# Substitutions in a minibinder against a DUF327 domain-containing protein

The target was a DUF327 domain-containing protein from Bacillales.

Target sequence: MDVQKIGKTGLNNIKSKKSGPTESISFQEVMGKNRQEMVHEKLTKLVQEIEDQGKVLSESRTVDELRKYKKMVKEFMDEAVQNGLQLEERRGFNRRGRTKIYKIVKEVDKKLIDLTNAVLDKEKKSLDILSMVGEIKGLLINIYT

Starting binder sequence: SISMKELLKFIKKGTKEEAEAFKKRLLKDYKEELKNAKSEEEREDIEEMAKIMLHFLDFFFND

Predicted structure:
Amino acid sequence: MDVQKIGKTGLNNIKSKKSGPTESISFQEVMGKNRQEMVHEKLTKLVQEIEDQGKVLSESRTVDELRKYKKMVKEFMDEAVQNGLQLEERRGFNRRGRTKIYKIVKEVDKKLIDLTNAVLDKEKKSLDILSMVGEIKGLLINIYT
Amino acid sequence: SISMKELLKFIKKGTKEEAEAFKKRLLKDYKEELKNAKSEEEREDIEEMAKIMLHFLDFFFND
């Protein structure tokens, strides 16, 4: 127990160093890598949930399931764009990176509009909806892999 | 002027009601930048950036 009383000084050191001391440079680097892995894991999980919701939407074809699907895709895009532009900020935010992200957002937006129209079109089949969900999934995977 | 970084912070934290005010501010800044542009290339860059930012606002805040 007496070793842990000496650890009070260690706890204060850890607390003070997390406030921004240079001694925690390697900890900051490890946390940065863990954050990137956590974001990638989150995006991978979101893609799976979006795929599952896409299958639900293809069967139900309700406005509520469509709205839920679109909301999930937009949540993925927010997270992906936030992470992608934070990385570009470290290199100096440049036109090439910004244009790439814009083109992807634009194409996802177009695919969501097309999906909305297809879901509401009585001549479209569930298989047509699944195909469009698959195209969207491919775009999302391409953003973060 | 409004940067892409500032826009992305707004997308994460802002509301749909606040988005209209942000859009008006963005358009005002865009028109100001165009008035101060010194070349056609600079005007094209300003127009493209504004187009990107407006599209992001519409995508993230409209159903």

All structures and changes in binding described here were computational predictions, and none was checked by experiment.

## 1. F60W

F60W was predicted to destabilize the complex greatly. Phe60, in the binder's third helix, had rested against target Met77 and Asp78, whereas the tryptophan variant could not be placed reliably. The larger indole ring may have been hard to accommodate there.

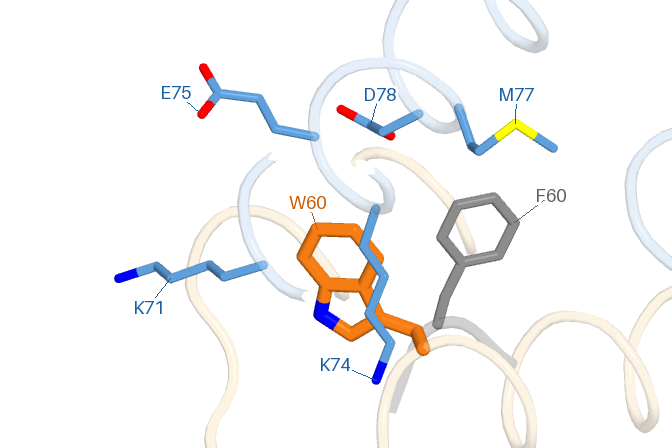
F60W near target Lys74, Met77 and Asp78, with the old side chain gray, the new one orange and target residues blue. Here and below, any dashes link polar atoms that lie close in one sampled model; the text follows the consensus of the predictions, so the two can differ.

## 2. F59L

F59L was expected to reduce affinity sharply. Binder Phe59, in helix 3, had contacted target Lys74, Met77, Val105, Val108, Asp109 and Leu112, with a backbone hydrogen bond to Lys74. Leucine left the binding mode uncertain, suggesting that a smaller, branched side chain could not fill this largely nonpolar site as the ring had.

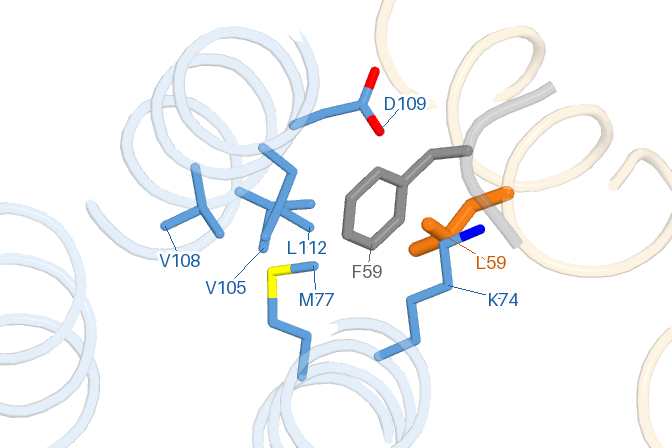
F59L among target Lys74, Met77, Val105, Val108, Asp109 and Leu112.

## 3. E48R+F59Y+F60M

This variant was far inferior by the score and had no dependable placement. It reversed the charge of binder Glu48, which had no persistent target contact, added a hydroxyl to the ring at 59, and replaced the ring at 60 with a flexible chain. Their effects could not be separated.

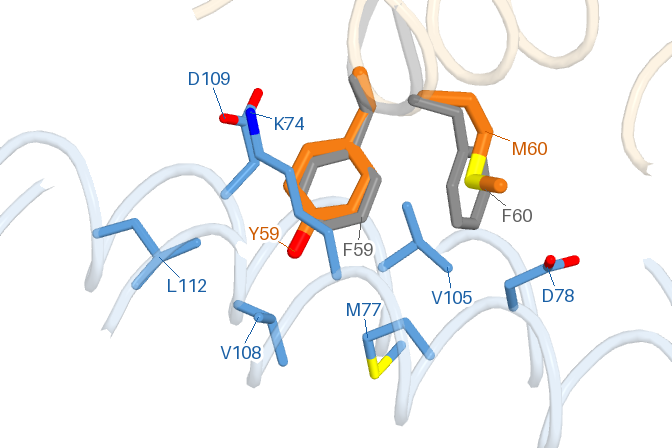
F59Y and F60M, overlaid on the earlier pose, near target Met77, Asp78, Val105 and Leu112.

## 4. F60H

With F60H, affinity was expected to fall. Phenylalanine's contacts with target Met77 and Asp78 gave way to an unresolved binding mode. Histidine retained a ring, but its polarity probably made it a poorer neighbor for methionine.

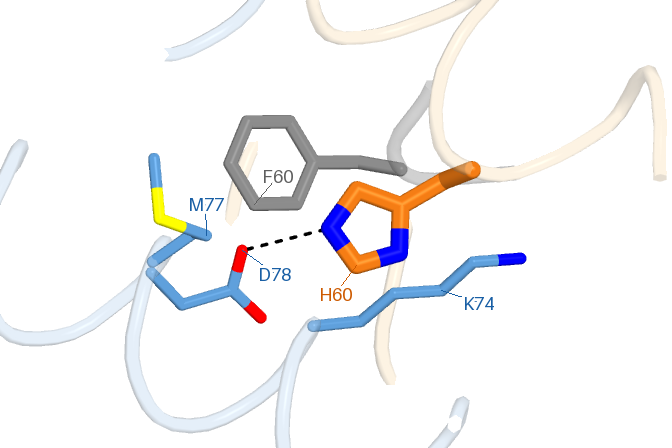
F60H beside target Lys74, Met77 and Asp78.

## 5. N62L

N62L was predicted to destabilize the complex. Asn62, in the binder's terminal loop, had formed a backbone hydrogen bond with target Lys74, and the leucine variant found no reliable position. A backbone bond need not depend on the side chain, so the contacts left the cause unclear.

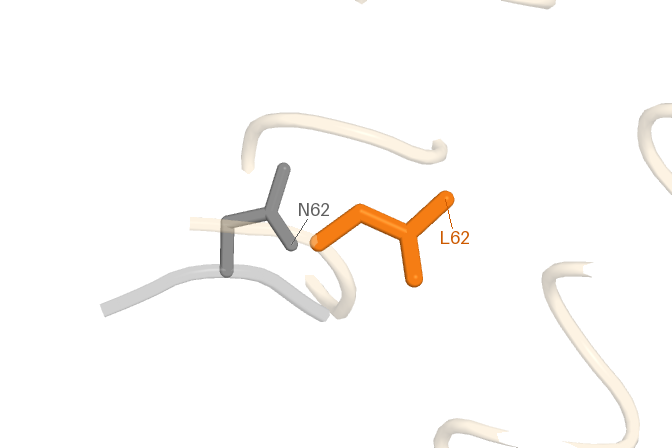
N62L overlaid on the earlier pose, with no target residue close enough to be drawn.

## 6. I11V+D45F+F60L

A large reduction in affinity was expected for I11V+D45F+F60L, whose placement was uncertain. In the binder, Ile11 of helix 1 had only grazed target Asp78 and Gln82, Asp45 of helix 3 had formed a salt bridge with target Arg95, and Phe60 had met target Met77 and Asp78. Removing the acid was a plausible cost, but no substitution was isolated.

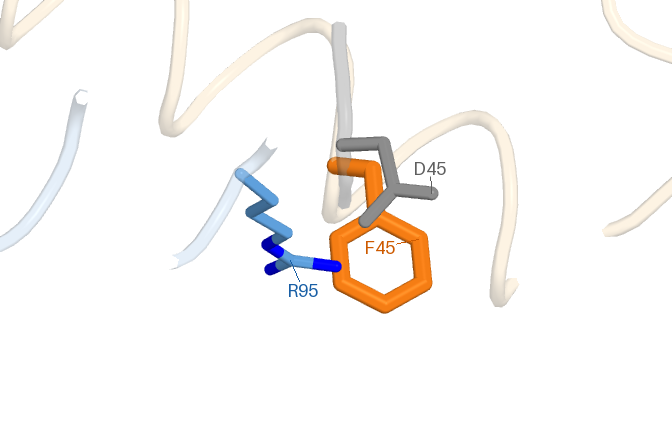
D45F, overlaid on the earlier pose, near target Arg95.

## 7. I11A+D45Y+H55Y

This combination was also far inferior by the score, with no trustworthy binding mode. It shortened binder Ile11 and again removed the acid that paired with target Arg95. It also replaced His55 in helix 3, which had touched target Tyr102 and Lys106 and hydrogen-bonded to Asp109. Any of these changes could have contributed.

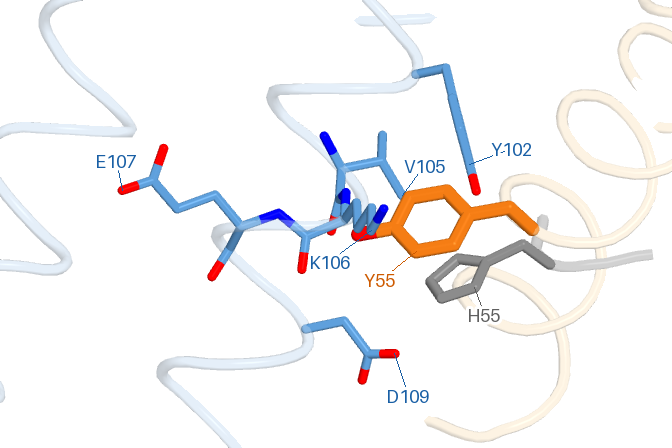
H55Y, overlaid on the earlier pose, near target Tyr102, Val105, Lys106 and Asp109.

## 8. L26I

L26I was expected to enhance affinity and became the current lead. Neither leucine nor isoleucine at this position in binder helix 2 kept contact with the target. Elsewhere, binder Glu48 gained a salt bridge with target Arg95, and binder His55 a hydrogen bond to target Tyr102. Altered packing within the binder may have repositioned helix 3.

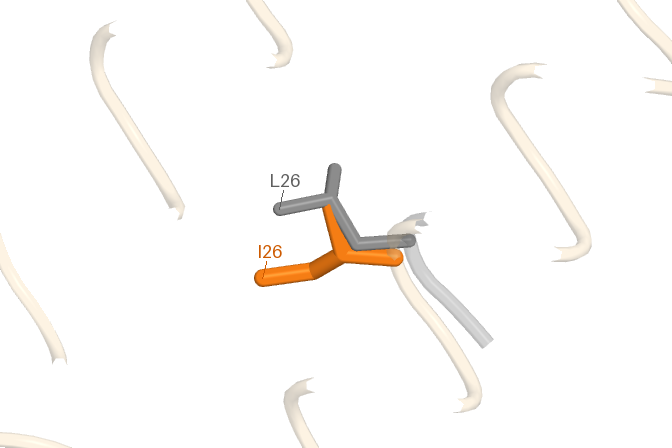
L26I, with no target residue close enough to be drawn.

## 9. M49Y

M49Y was inferior to the current lead by the score. Met49, in binder helix 3, had lain against target Arg98, which tyrosine only brushed. A flexible methionine probably followed the arginine's side chain better than a rigid ring could.

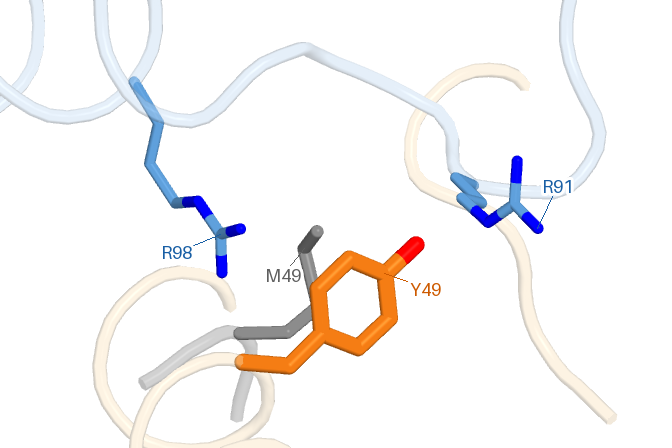
M49Y near target Arg91 and Arg98.

## 10. F60H

Repeated on the current lead, F60H was predicted to destabilize the complex severely. Phenylalanine had still contacted target Met77 and Asp78, and histidine again left the placement unresolved. This strengthened the inference that a polar ring was unsuitable here.

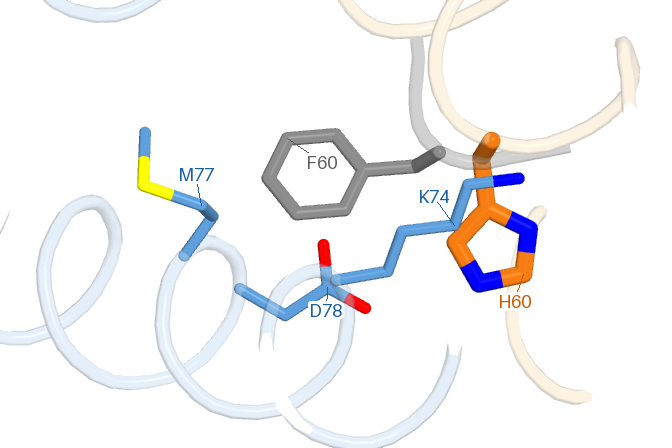
F60H beside target Lys74, Met77 and Asp78.

## 11. K12R

K12R left predicted affinity essentially unchanged and was not retained. Lys12, in binder helix 1, had formed salt bridges with target Asp78 and Glu79. Arginine preserved them and added packing against target Asp78 and Gln82, so either positive side chain appeared adequate.

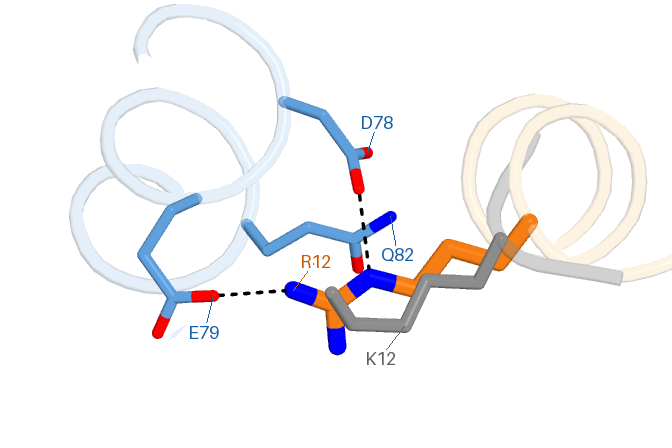
K12R near target Asp78, Glu79 and Gln82.

## 12. E48W

E48W was expected to reduce affinity greatly. In the current lead, Glu48 of binder helix 3 lay against target Arg95, formed a salt bridge with it and hydrogen-bonded to target Thr99. The tryptophan variant could not be positioned reliably, plausibly because a bulky, neutral ring could not replace that charge pairing.

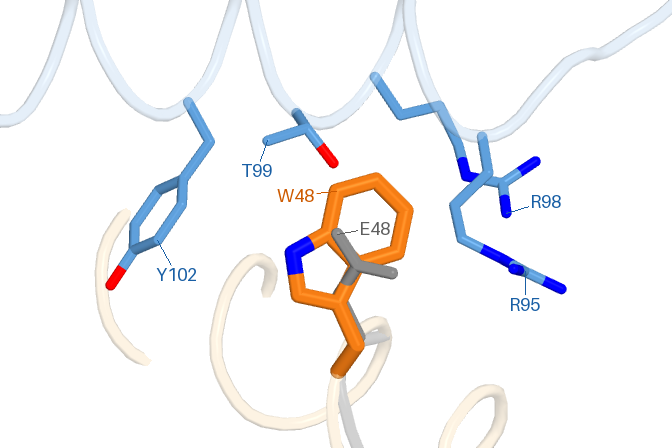
E48W, overlaid on the earlier pose, near target Arg95, Arg98, Thr99 and Tyr102.

## 13. H55F

H55F was predicted to stabilize the complex substantially and became the current lead. Histidine had hydrogen-bonded to target Tyr102 and Asp109 while touching Tyr102 and Lys106. Phenylalanine gave up those bonds but nestled against target Tyr102, Val105, Lys106 and Asp109, and binder Glu48 gained a salt bridge with target Arg98.

Broader nonpolar packing apparently outweighed the hydrogen bonds. Tyrosine had been tried here only with other substitutions, so the effect of its hydroxyl remained unknown.

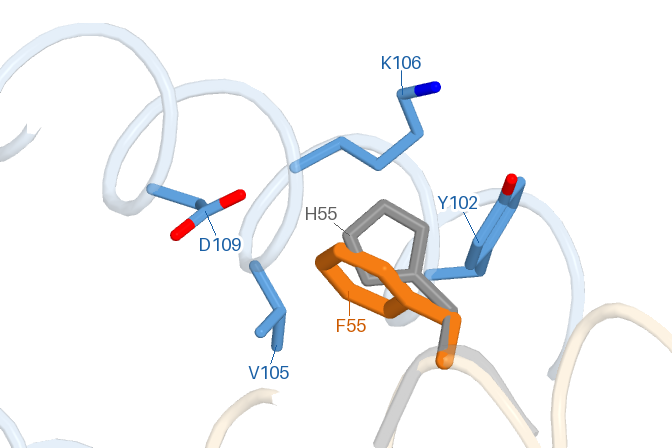
H55F against target Tyr102, Val105, Lys106 and Asp109.

## 14. K51F+F56I+N62S

This variant was superior by the score and took over as the current lead. In binder helix 3, Lys51 had scarcely reached target Tyr102, whereas phenylalanine contacted it along with target Val3, Gly7 and Leu11. Binder Phe56 had rested on target Tyr102 and Val105, while isoleucine only skimmed Ile101 and Val105. Binder Ser62 kept the backbone hydrogen bond with target Lys74 and added another hydrogen bond to it.

Elsewhere, binder Leu8 lost its packing against target Gln82, binder Lys12 its salt bridge with target Asp78, and binder Glu48 its hydrogen bond to target Thr99. The gains at 51 and 62 may have outweighed the losses, but neither was tested alone.

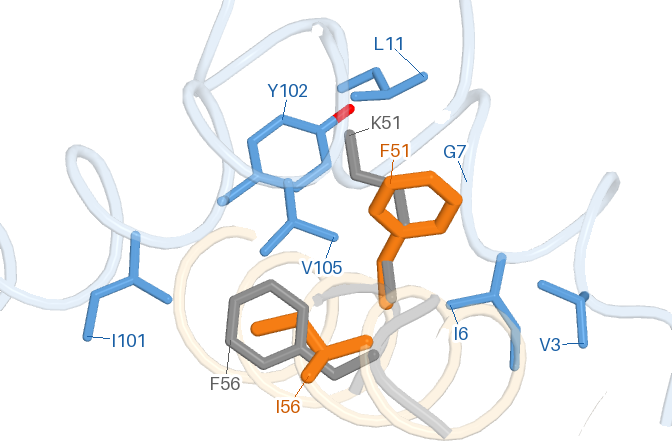
F56I and K51F, with the old binder overlaid on the new pose, near target Val3, Gly7, Leu11, Ile101, Tyr102 and Val105.

## 15. L8V+A50V+F59Y

Strong destabilization was predicted for L8V+A50V+F59Y, and no reliable arrangement emerged. Leu8, in binder helix 1, had contacted target Val81 and Leu85, with a backbone hydrogen bond to Gln82. Ala50, in helix 3, had only grazed target Ile6. Shortening the leucine may have cost packing, and a hydroxyl at binder position 59 may have suited the site around target Met77 and Leu112 poorly, though neither effect was isolated.

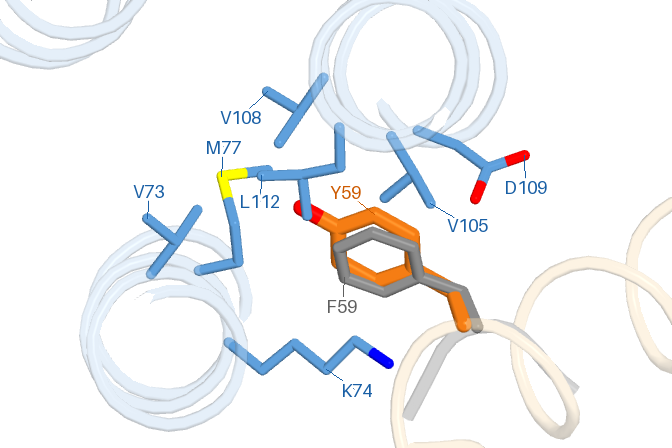
F59Y, overlaid on the earlier pose, near target Met77, Val105, Val108 and Leu112.

## 16. K23R+E47P+F60L

K23R+E47P+F60L was expected to enhance affinity and was retained. Position 23, in binder helix 2, had no lasting target contact before or after. In helix 3, Glu47 had lightly touched target Ile6, Thr9 and Gly10, and proline kept no such contacts. Binder Leu60 maintained packing with target Met77 and Asp78 but lost phenylalanine's contact with Lys74.

The binder also shifted. Its Met4 and Leu7 gained contact with target Leu85, and its Lys5 moved from target Glu89 to Phe93. Binder Leu8 lost its backbone hydrogen bond with target Gln82, and binder Lys12 its salt bridge with target Glu79. No single substitution could be credited, but F60L had also appeared in variant 6, so its acceptability seemed to depend on context.

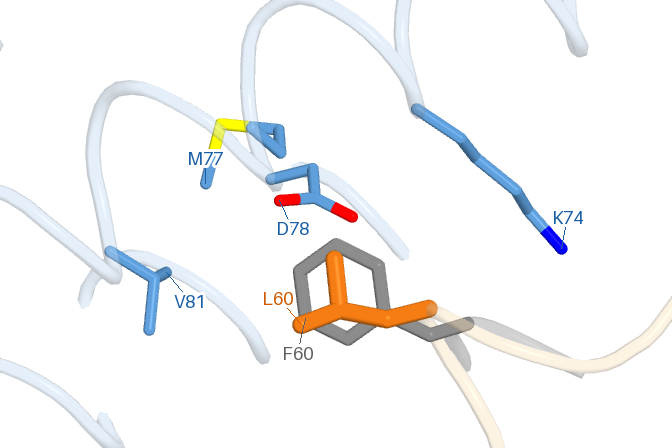
F60L beside target Lys74, Met77, Asp78 and Val81.

## Final design and the target's preferences

Variant 16 was the best overall, far superior to the start by the score and with a confidently predicted interface. It carried K23R+L26I+E47P+K51F+H55F+F56I+F60L+N62S.

Final binder sequence: SISMKELLKFIKKGTKEEAEAFRKRILKDYKEELKNAKSEEEREDIPEMAFIMLFILDFLFSD

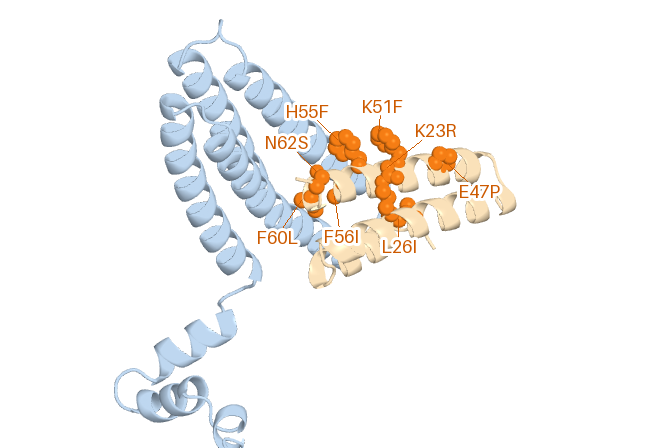
The final complex, with the target pale blue, the binder pale orange and side chains that differ from the start as orange spheres.

The predictions favored a nonpolar face on binder helix 3, with phenylalanine at 59 against target Met77, Val105, Val108 and Leu112, and another at 55 against target Tyr102, Val105 and Lys106. Binder Phe51, Ile52 and Ile56 extended this face over target Tyr102 and Val105. Position 60 accommodated phenylalanine or, in the final context, leucine beside target Met77.

Around this core, the predictions favored acids at binder positions 45 and 48 facing target Arg95 and Arg98, with flexible Met49 alongside Arg98. Nonpolar Met4, Leu7 and Leu8 of binder helix 1 covered target Leu85, and a small polar residue at binder position 62 hydrogen-bonded to target Lys74.

The predictions argued against leucine at binder position 59 or 62, tryptophan or histidine at 60, tryptophan at 48 and tyrosine at 49. Tyrosine at 59 and aromatic residues at 45 appeared only in unfavorable combinations, so the evidence for avoiding them was weaker.